# Mutating a nanobody against a UPF0033 domain-containing protein

The target is a UPF0033 domain-containing protein from Actinomycetes.

Target sequence: MSPPIGPVEDSDDPAPDLDARGLKCPLPVIRLARLARDLPAGTTLHVLADDPAAESDIPAWTRMRGHTVTLERRGGHTAYAVVLG

Starting nanobody, numbered sequentially along its chain: QVQLVESGGGLVQPGGSLRLSCAASGRGVDKYTMNWVRQPPGKGLEWVSGILDDGSFTVYADSVEGRFTIIRDNDKKMVYLQMTSLKTEDTAVYYCAKDNEDSKSFEGLVYSEGQGTQVTVSS

The predicted pose of the binder on its target:
């Protein structure tokens, strides 16, 4: 995500497709997997999460499913860009 | 409204196996992510495993991965937990719970009003 210029959501950041901040393991990856199931390959999903376990759970899920992920840590959460395979 | 009834618990020796069942009734249980959660003696709730509404994704707590398998049969409105290589640490009351997507943690999932099913692993 672009560097912050003001509030958490600035003009450079897309609104998240899943806002999982405040959700604890295992909920972020479960909610993401459910969302992704109904979407076509090539879709990019933007996810926010603040539970440290998500930094392991989400990449592991993407490897299992043939998706790809990049992540960027922000001050109070991590942002994920998941491209469905 | 979904009603959940757990069964299949019992006394088993370390290394043993059990299969827990969660019978669901009422509206649309097949439309919800389902979870197993346990409460060891004198401790709080501990999440065990989850499975999406269509069964396409399963996830496990580190402490049970490789030993437990969550399974669902939507035609029969059943969710199962196949437990193998049981350890004394697995002793707990086990509950199934529905994720209505409003909860922020597994403690806030929708549980049965019943007592769960007791698993005791002891030599």

All structures and binding effects here come from computation, not measurement.

## Trial 1: L52A and K104D

With L52A and K104D, the predicted complex seems far more loosely bound, so the starting design remains the baseline. Binder Leu52 originally rests against target Ala33 and Arg34, while binder Lys104 meets target Leu23 and the Lys24 backbone. Both replacements offer less nonpolar surface, a possible cause, but the mutant cannot be placed reliably.

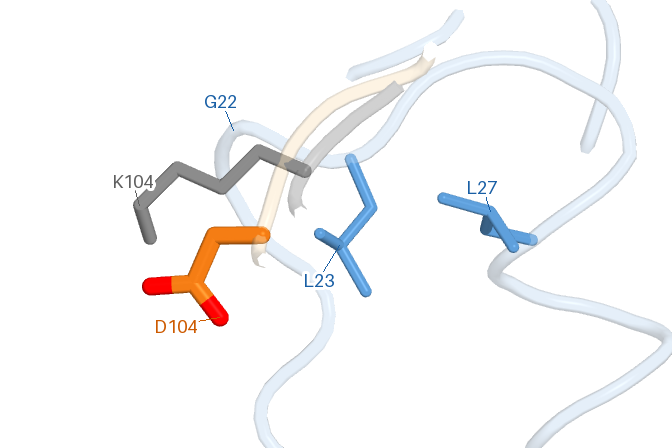
K104D near target Gly22, Leu23 and Leu27, with the old side chain gray, the new one orange and target residues blue. The close-ups each come from a single predicted structure, whose polar contacts are dashed; the text counts only contacts that most of the models share.

## Trial 2: N35W and F57Y

The modeled complex suggests that N35W and F57Y tighten binding, and both enter the baseline. Binder Asn35 only grazes target Ile30, whereas tryptophan covers Pro26, Leu27 and Ile30. Binder Tyr57 keeps phenylalanine's contacts with target Val29, Ile30, Ala33 and Trp61 and adds Met64. Fuller burial of this nonpolar surface probably helps, though neither mutation is tested alone.

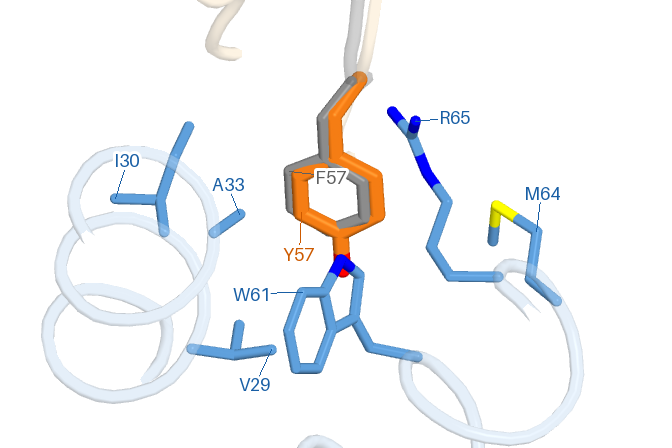
F57Y beside target Val29, Ile30, Ala33, Trp61 and Met64.

## Trial 3: S56Y and K104R

S56Y with K104R is probably indistinguishable from the baseline in predicted binding, and neither is kept. Binder Arg104 gains a hydrogen bond to the target's Arg21 backbone, while binder position 56 loses its backbone hydrogen bond with target Arg65. The effects may cancel.

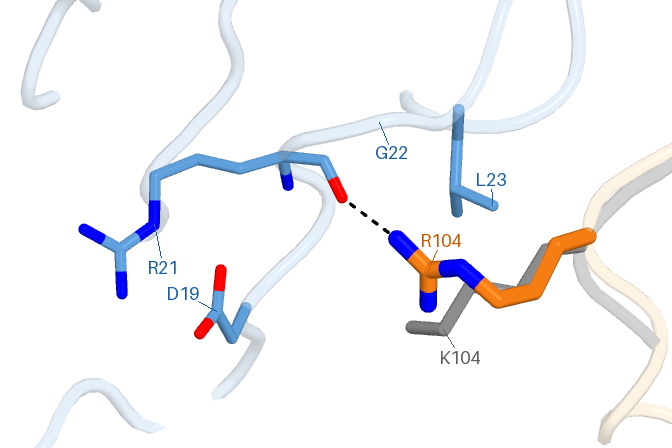
K104R near target Arg21 and Leu23.

## Trial 4: D53Y and D54Q

With D53Y and D54Q, the nanobody is predicted to bind much less tightly. In the baseline, binder Asp53 forms salt bridges with target Arg34 and Arg37, and binder Asp54 lies against that same Arg37. No reliable pose emerges, plausibly because neutral residues cannot balance the arginines' charge.

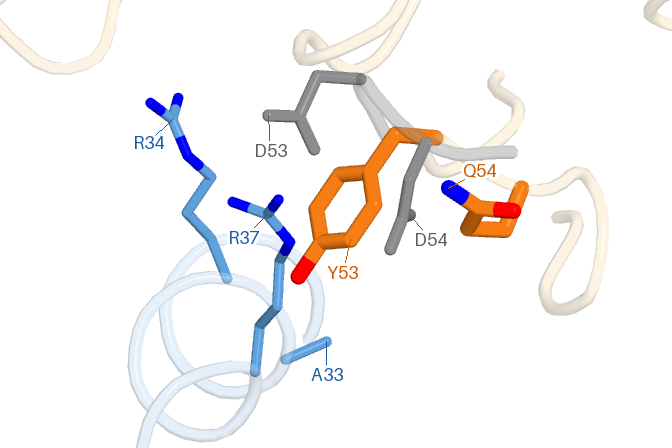
D53Y and D54Q near target Arg34 and Arg37.

## Trial 5: S56Q and S105M

Under S56Q and S105M, computed binding is far worse. Binder Gln56 retains the backbone hydrogen bond with target Arg65, and binder Met105 loses only serine's faint touch on target Leu27. These small changes do not explain the drop.

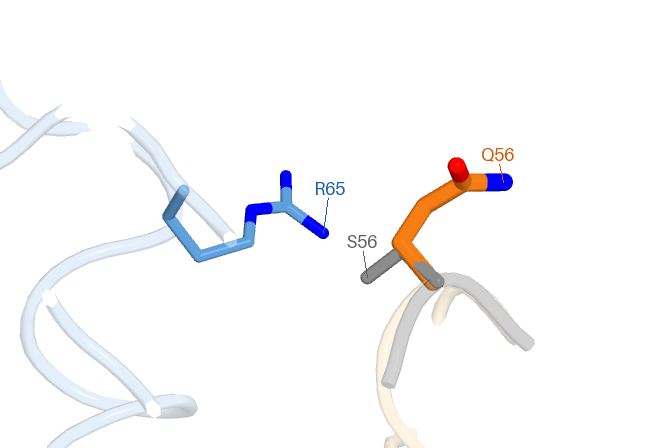
S56Q beside target Arg65.

## Trial 6: K31D and F106S

With K31D and F106S, the modeled complex seems much more loosely bound. Binder Asp31 gains a backbone hydrogen bond with target Arg34, which lysine only brushes. However, binder Phe106 covers target Pro26 and Leu27, whereas serine merely grazes Leu23. Losing the ring is the likelier cause.

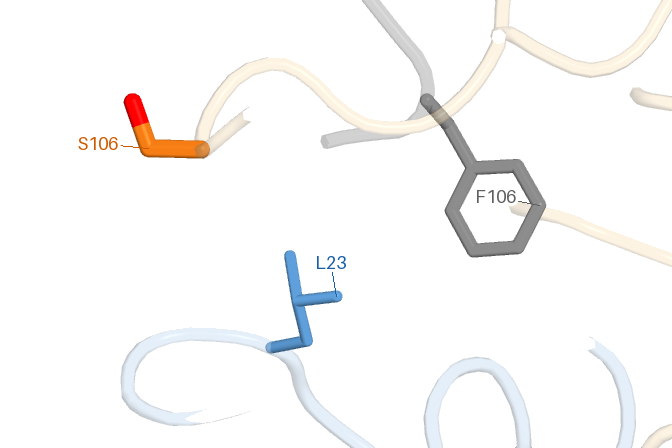
F106S near target Leu23, with the old binder laid onto the new pose.

## Trial 7: K31D and S103L

The model suggests that K31D and S103L tighten binding, and both join the baseline. Binder Asp31 again bonds with target Arg34. Binder position 103 trades a backbone hydrogen bond with target Arg31 for nonpolar packing against Leu27.

Nearby, binder Asn100 takes over from Glu101 in hydrogen bonding to target Arg31, and binder Lys104 and Ser105 engage target Lys24. Neither mutation earns sole credit, but the result points to F106S as the liability in trial 6.

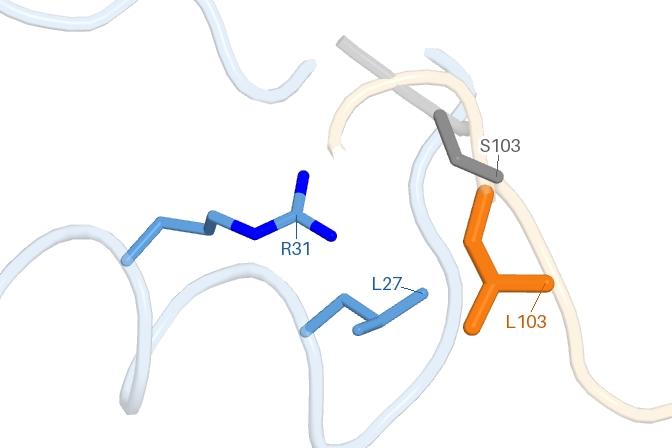
S103L beside target Leu27 and Arg31.

## Trial 8: G50N and K104N

G50N with K104N is predicted to bind far more loosely than the baseline. Binder Asn104 preserves lysine's contacts with target Leu23 and Lys24, and binder Asn50 presses on target Ile30, which glycine hardly reaches. Yet binder Phe106 loses its packing, and Asp53 its bridge to target Arg34. Added bulk at position 50 may disturb the fit.

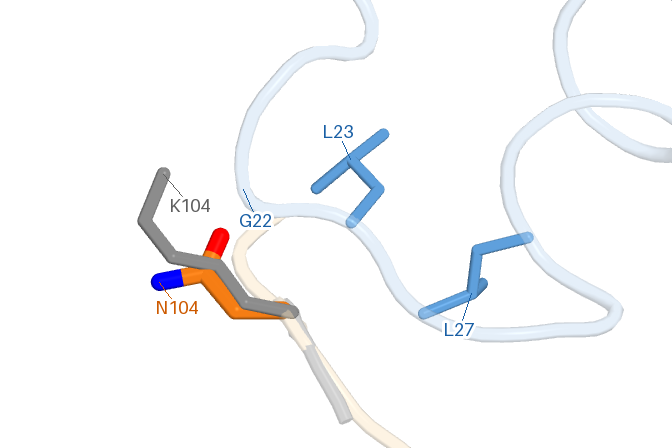
K104N near target Gly22, Leu23 and Leu27.

## Trial 9: Y57S and F106Y

With Y57S and F106Y, the nanobody is expected to bind far less tightly. Binder Tyr57 normally spans target Val29, Ile30, Ala33, Trp61, Met64 and Arg65, too broad a surface for serine. Binder position 106, which faces target Pro26 and Leu27, acquires a polar hydroxyl. Either could hurt, and there is no trustworthy pose to inspect.

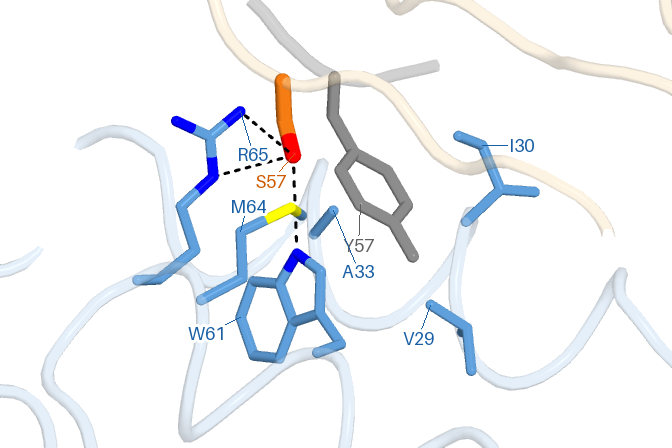
Y57S near target Val29, Ile30, Trp61 and Met64.

## Trial 10: Y57F and F106T

Under Y57F and F106T, predicted binding is much worse. Binder Phe57 keeps all of tyrosine's partners, but Thr106 gives up target Pro26 and Leu27 and only skims Asp19, Arg21 and Leu23. The pose shifts, and binder Leu103 leaves target Leu27. Suspicion falls mainly on F106T.

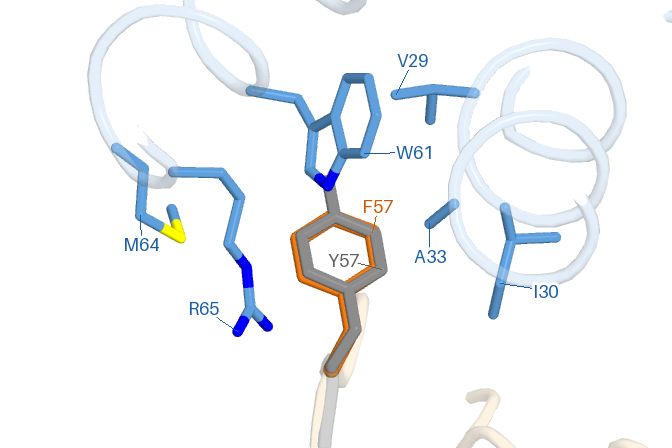
Y57F beside target Val29, Ile30, Trp61 and Met64.

## Trial 11: L103S and F106Y

With L103S and F106Y, the computed complex seems far more loosely bound. Binder Leu103 and Phe106 both sit against target Leu27, but their replacements make only glancing contact. This patch appears to prefer nonpolar partners, and a restored hydrogen bond between binder Glu101 and target Arg31 does not compensate.

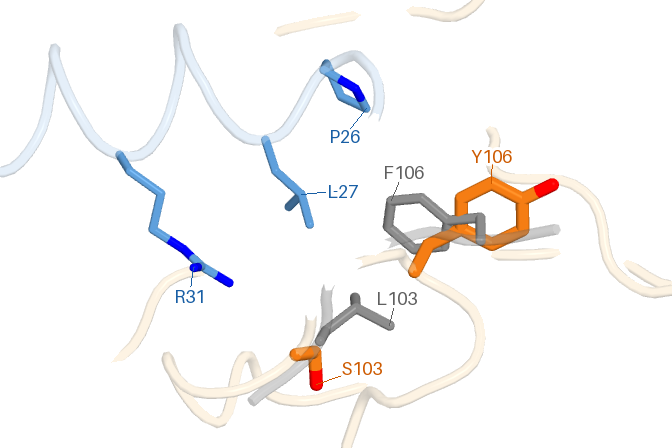
L103S and F106Y near target Pro26, Leu27 and Arg31.

## Trial 12: L52P and S105Y

Modeling suggests that L52P and S105Y greatly loosen binding. In the baseline, binder Leu52 nestles against target Ile30, Ala33 and Arg34, and binder Ser105 against target Lys24. Proline may distort its loop and tyrosine may crowd its neighbors, but the mutant's placement is too uncertain to tell.

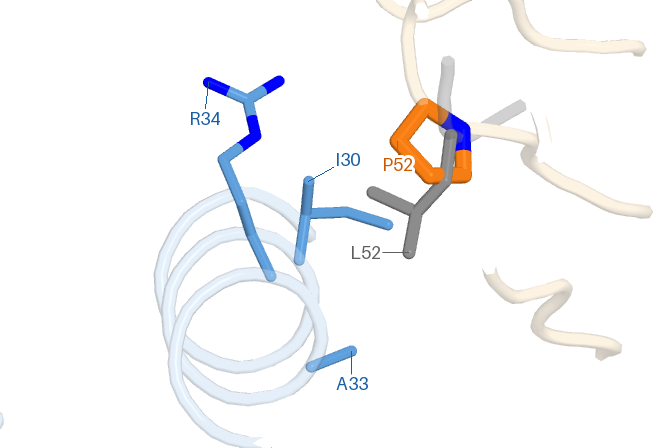
L52P near target Ile30, Ala33 and Arg34.

## Trial 13: S56Y and K104Y

S56Y with K104Y gives a much looser predicted complex than the baseline. Binder Tyr56 loses hold of target Arg65. Binder Tyr104 still meets target Leu23 but lacks the backbone bond with Lys24, and binder Asp54 parts from target Arg37. Since S56Y appears tolerated in trial 3, K104Y is more suspect, although the baselines differ.

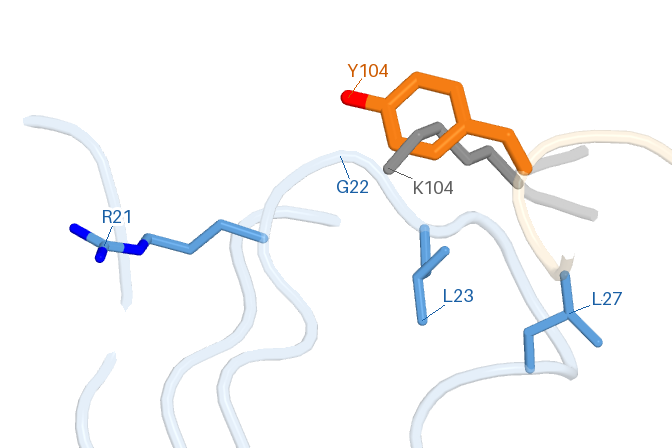
K104Y near target Arg21, Leu23 and Leu27.

## Trial 14: L52D and F106W

With L52D and F106W, the modeled nanobody appears to bind much less tightly. Binder Asp52 keeps none of leucine's packing on target Ile30, Ala33 and Arg34, and binder Trp106 scarcely reaches target Leu27. A charge seems a poor substitute for nonpolar surface, and a larger ring need not fit better.

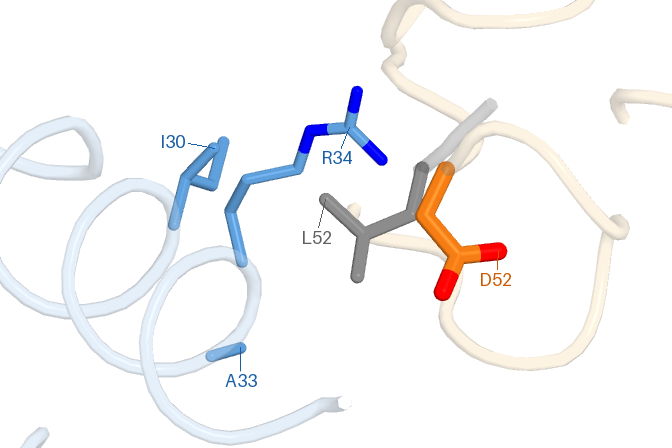
L52D near target Ile30, Ala33 and Arg34.

## Trial 15: D53W and D54W

Under D53W and D54W, computed binding is far worse. The mutant has no dependable pose. Tryptophan can stack against arginine, but here it apparently cannot replace the binder's salt bridges to target Arg34 and Arg37.

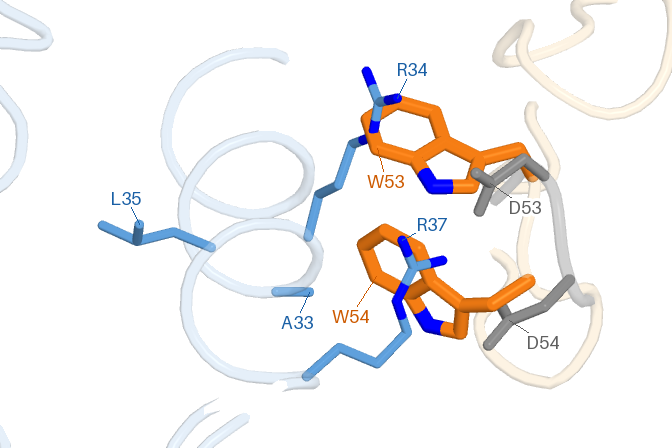
D53W and D54W near target Arg34 and Arg37, with the variant laid onto the earlier design's pose.

## Trial 16: Y57S and E101D

With Y57S and E101D, the predicted complex seems much more loosely bound. Binder Ser57 hydrogen bonds to target Trp61, and binder Asp101 bridges to target Arg31 as well as Arg34. These polar gains probably cannot repay the loss of tyrosine's broad packing.

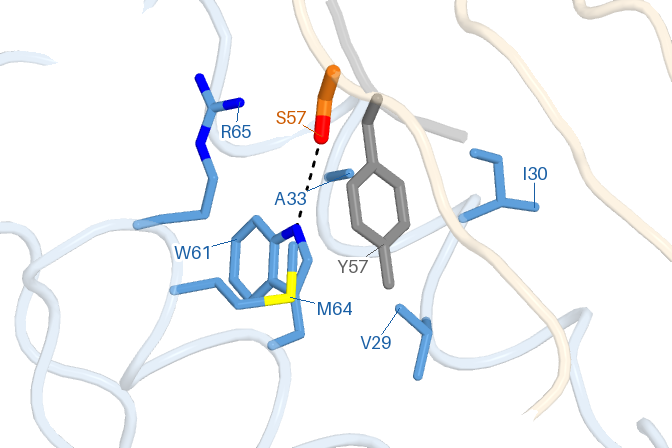
Y57S near target Ile30, Ala33, Trp61 and Met64.

## Trial 17: D53W and D54Q

Modeling suggests that D53W and D54Q loosen binding sharply. The binder again lacks the carboxylates that pair with target Arg34 and Arg37, and cannot be positioned with confidence. A smaller, polar residue at 54 offers no rescue, consistent with a need for charge.

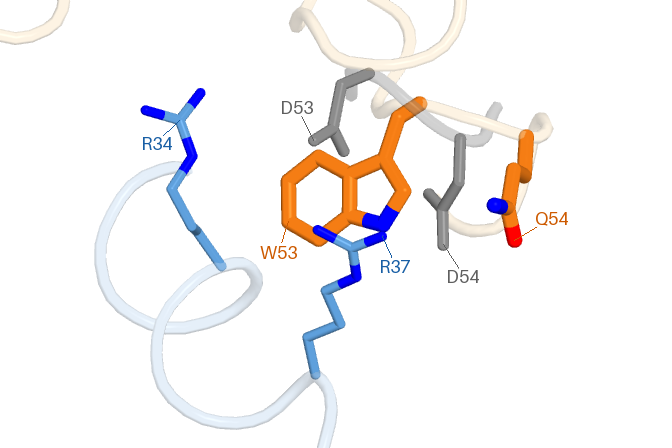
D53W and D54Q near target Arg34 and Arg37.

## Trial 18: T33V and D99Y

T33V with D99Y is predicted to bind far more loosely than the baseline. Binder Thr33 only brushes target Ile30 and Arg34, and valine is similar in size. Removing the salt bridge from binder Asp99 to target Arg31 seems the greater disruption, though no reliable pose confirms this.

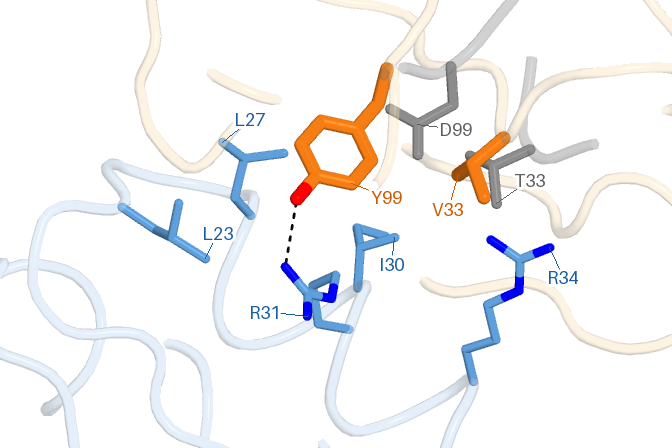
D99Y and T33V near target Ile30, Arg31 and Arg34.

## The final design

The best design comes from trial 7 and carries K31D, N35W, F57Y and S103L. Its predicted binding is far better than the starting design's, with moderate confidence in the modeled interface.

Final sequence: QVQLVESGGGLVQPGGSLRLSCAASGRGVDDYTMWWVRQPPGKGLEWVSGILDDGSYTVYADSVEGRFTIIRDNDKKMVYLQMTSLKTEDTAVYYCAKDNEDLKSFEGLVYSEGQGTQVTVSS

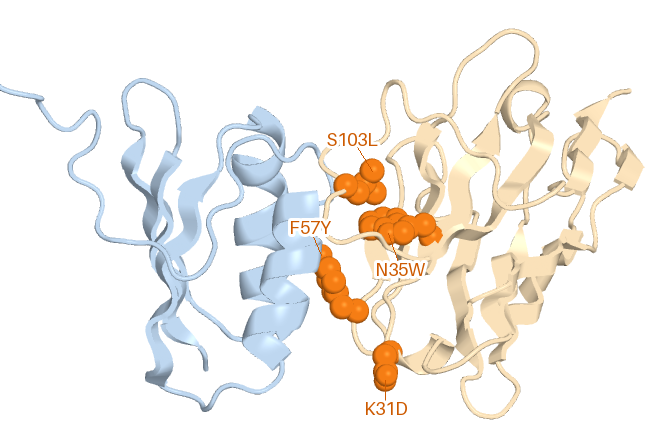
The final complex, with the target pale blue, the binder pale orange and side chains that differ from the start as orange spheres.

## What this target wants from a binder

The predictions favor nonpolar cover for the target's helical surface. Binder Trp35, Leu103 and Phe106 gather around target Leu27, binder Leu52 covers target Ile30 and Ala33, and an aromatic ring at binder position 57 reaches target Trp61 and Met64.

They also favor acidic residues at binder positions 53, 54, 99 and 101, facing target Arg31, Arg34 and Arg37. Binder Asp31, Ser56, Asn100 and Lys104 add hydrogen bonds involving the backbone.

They argue against neutralizing binder Asp53, Asp54 or Asp99, removing the ring at 57, or replacing Leu52 or Phe106, even with another aromatic at 106. Because mutations always come in pairs here, each preference for a single position remains an inference.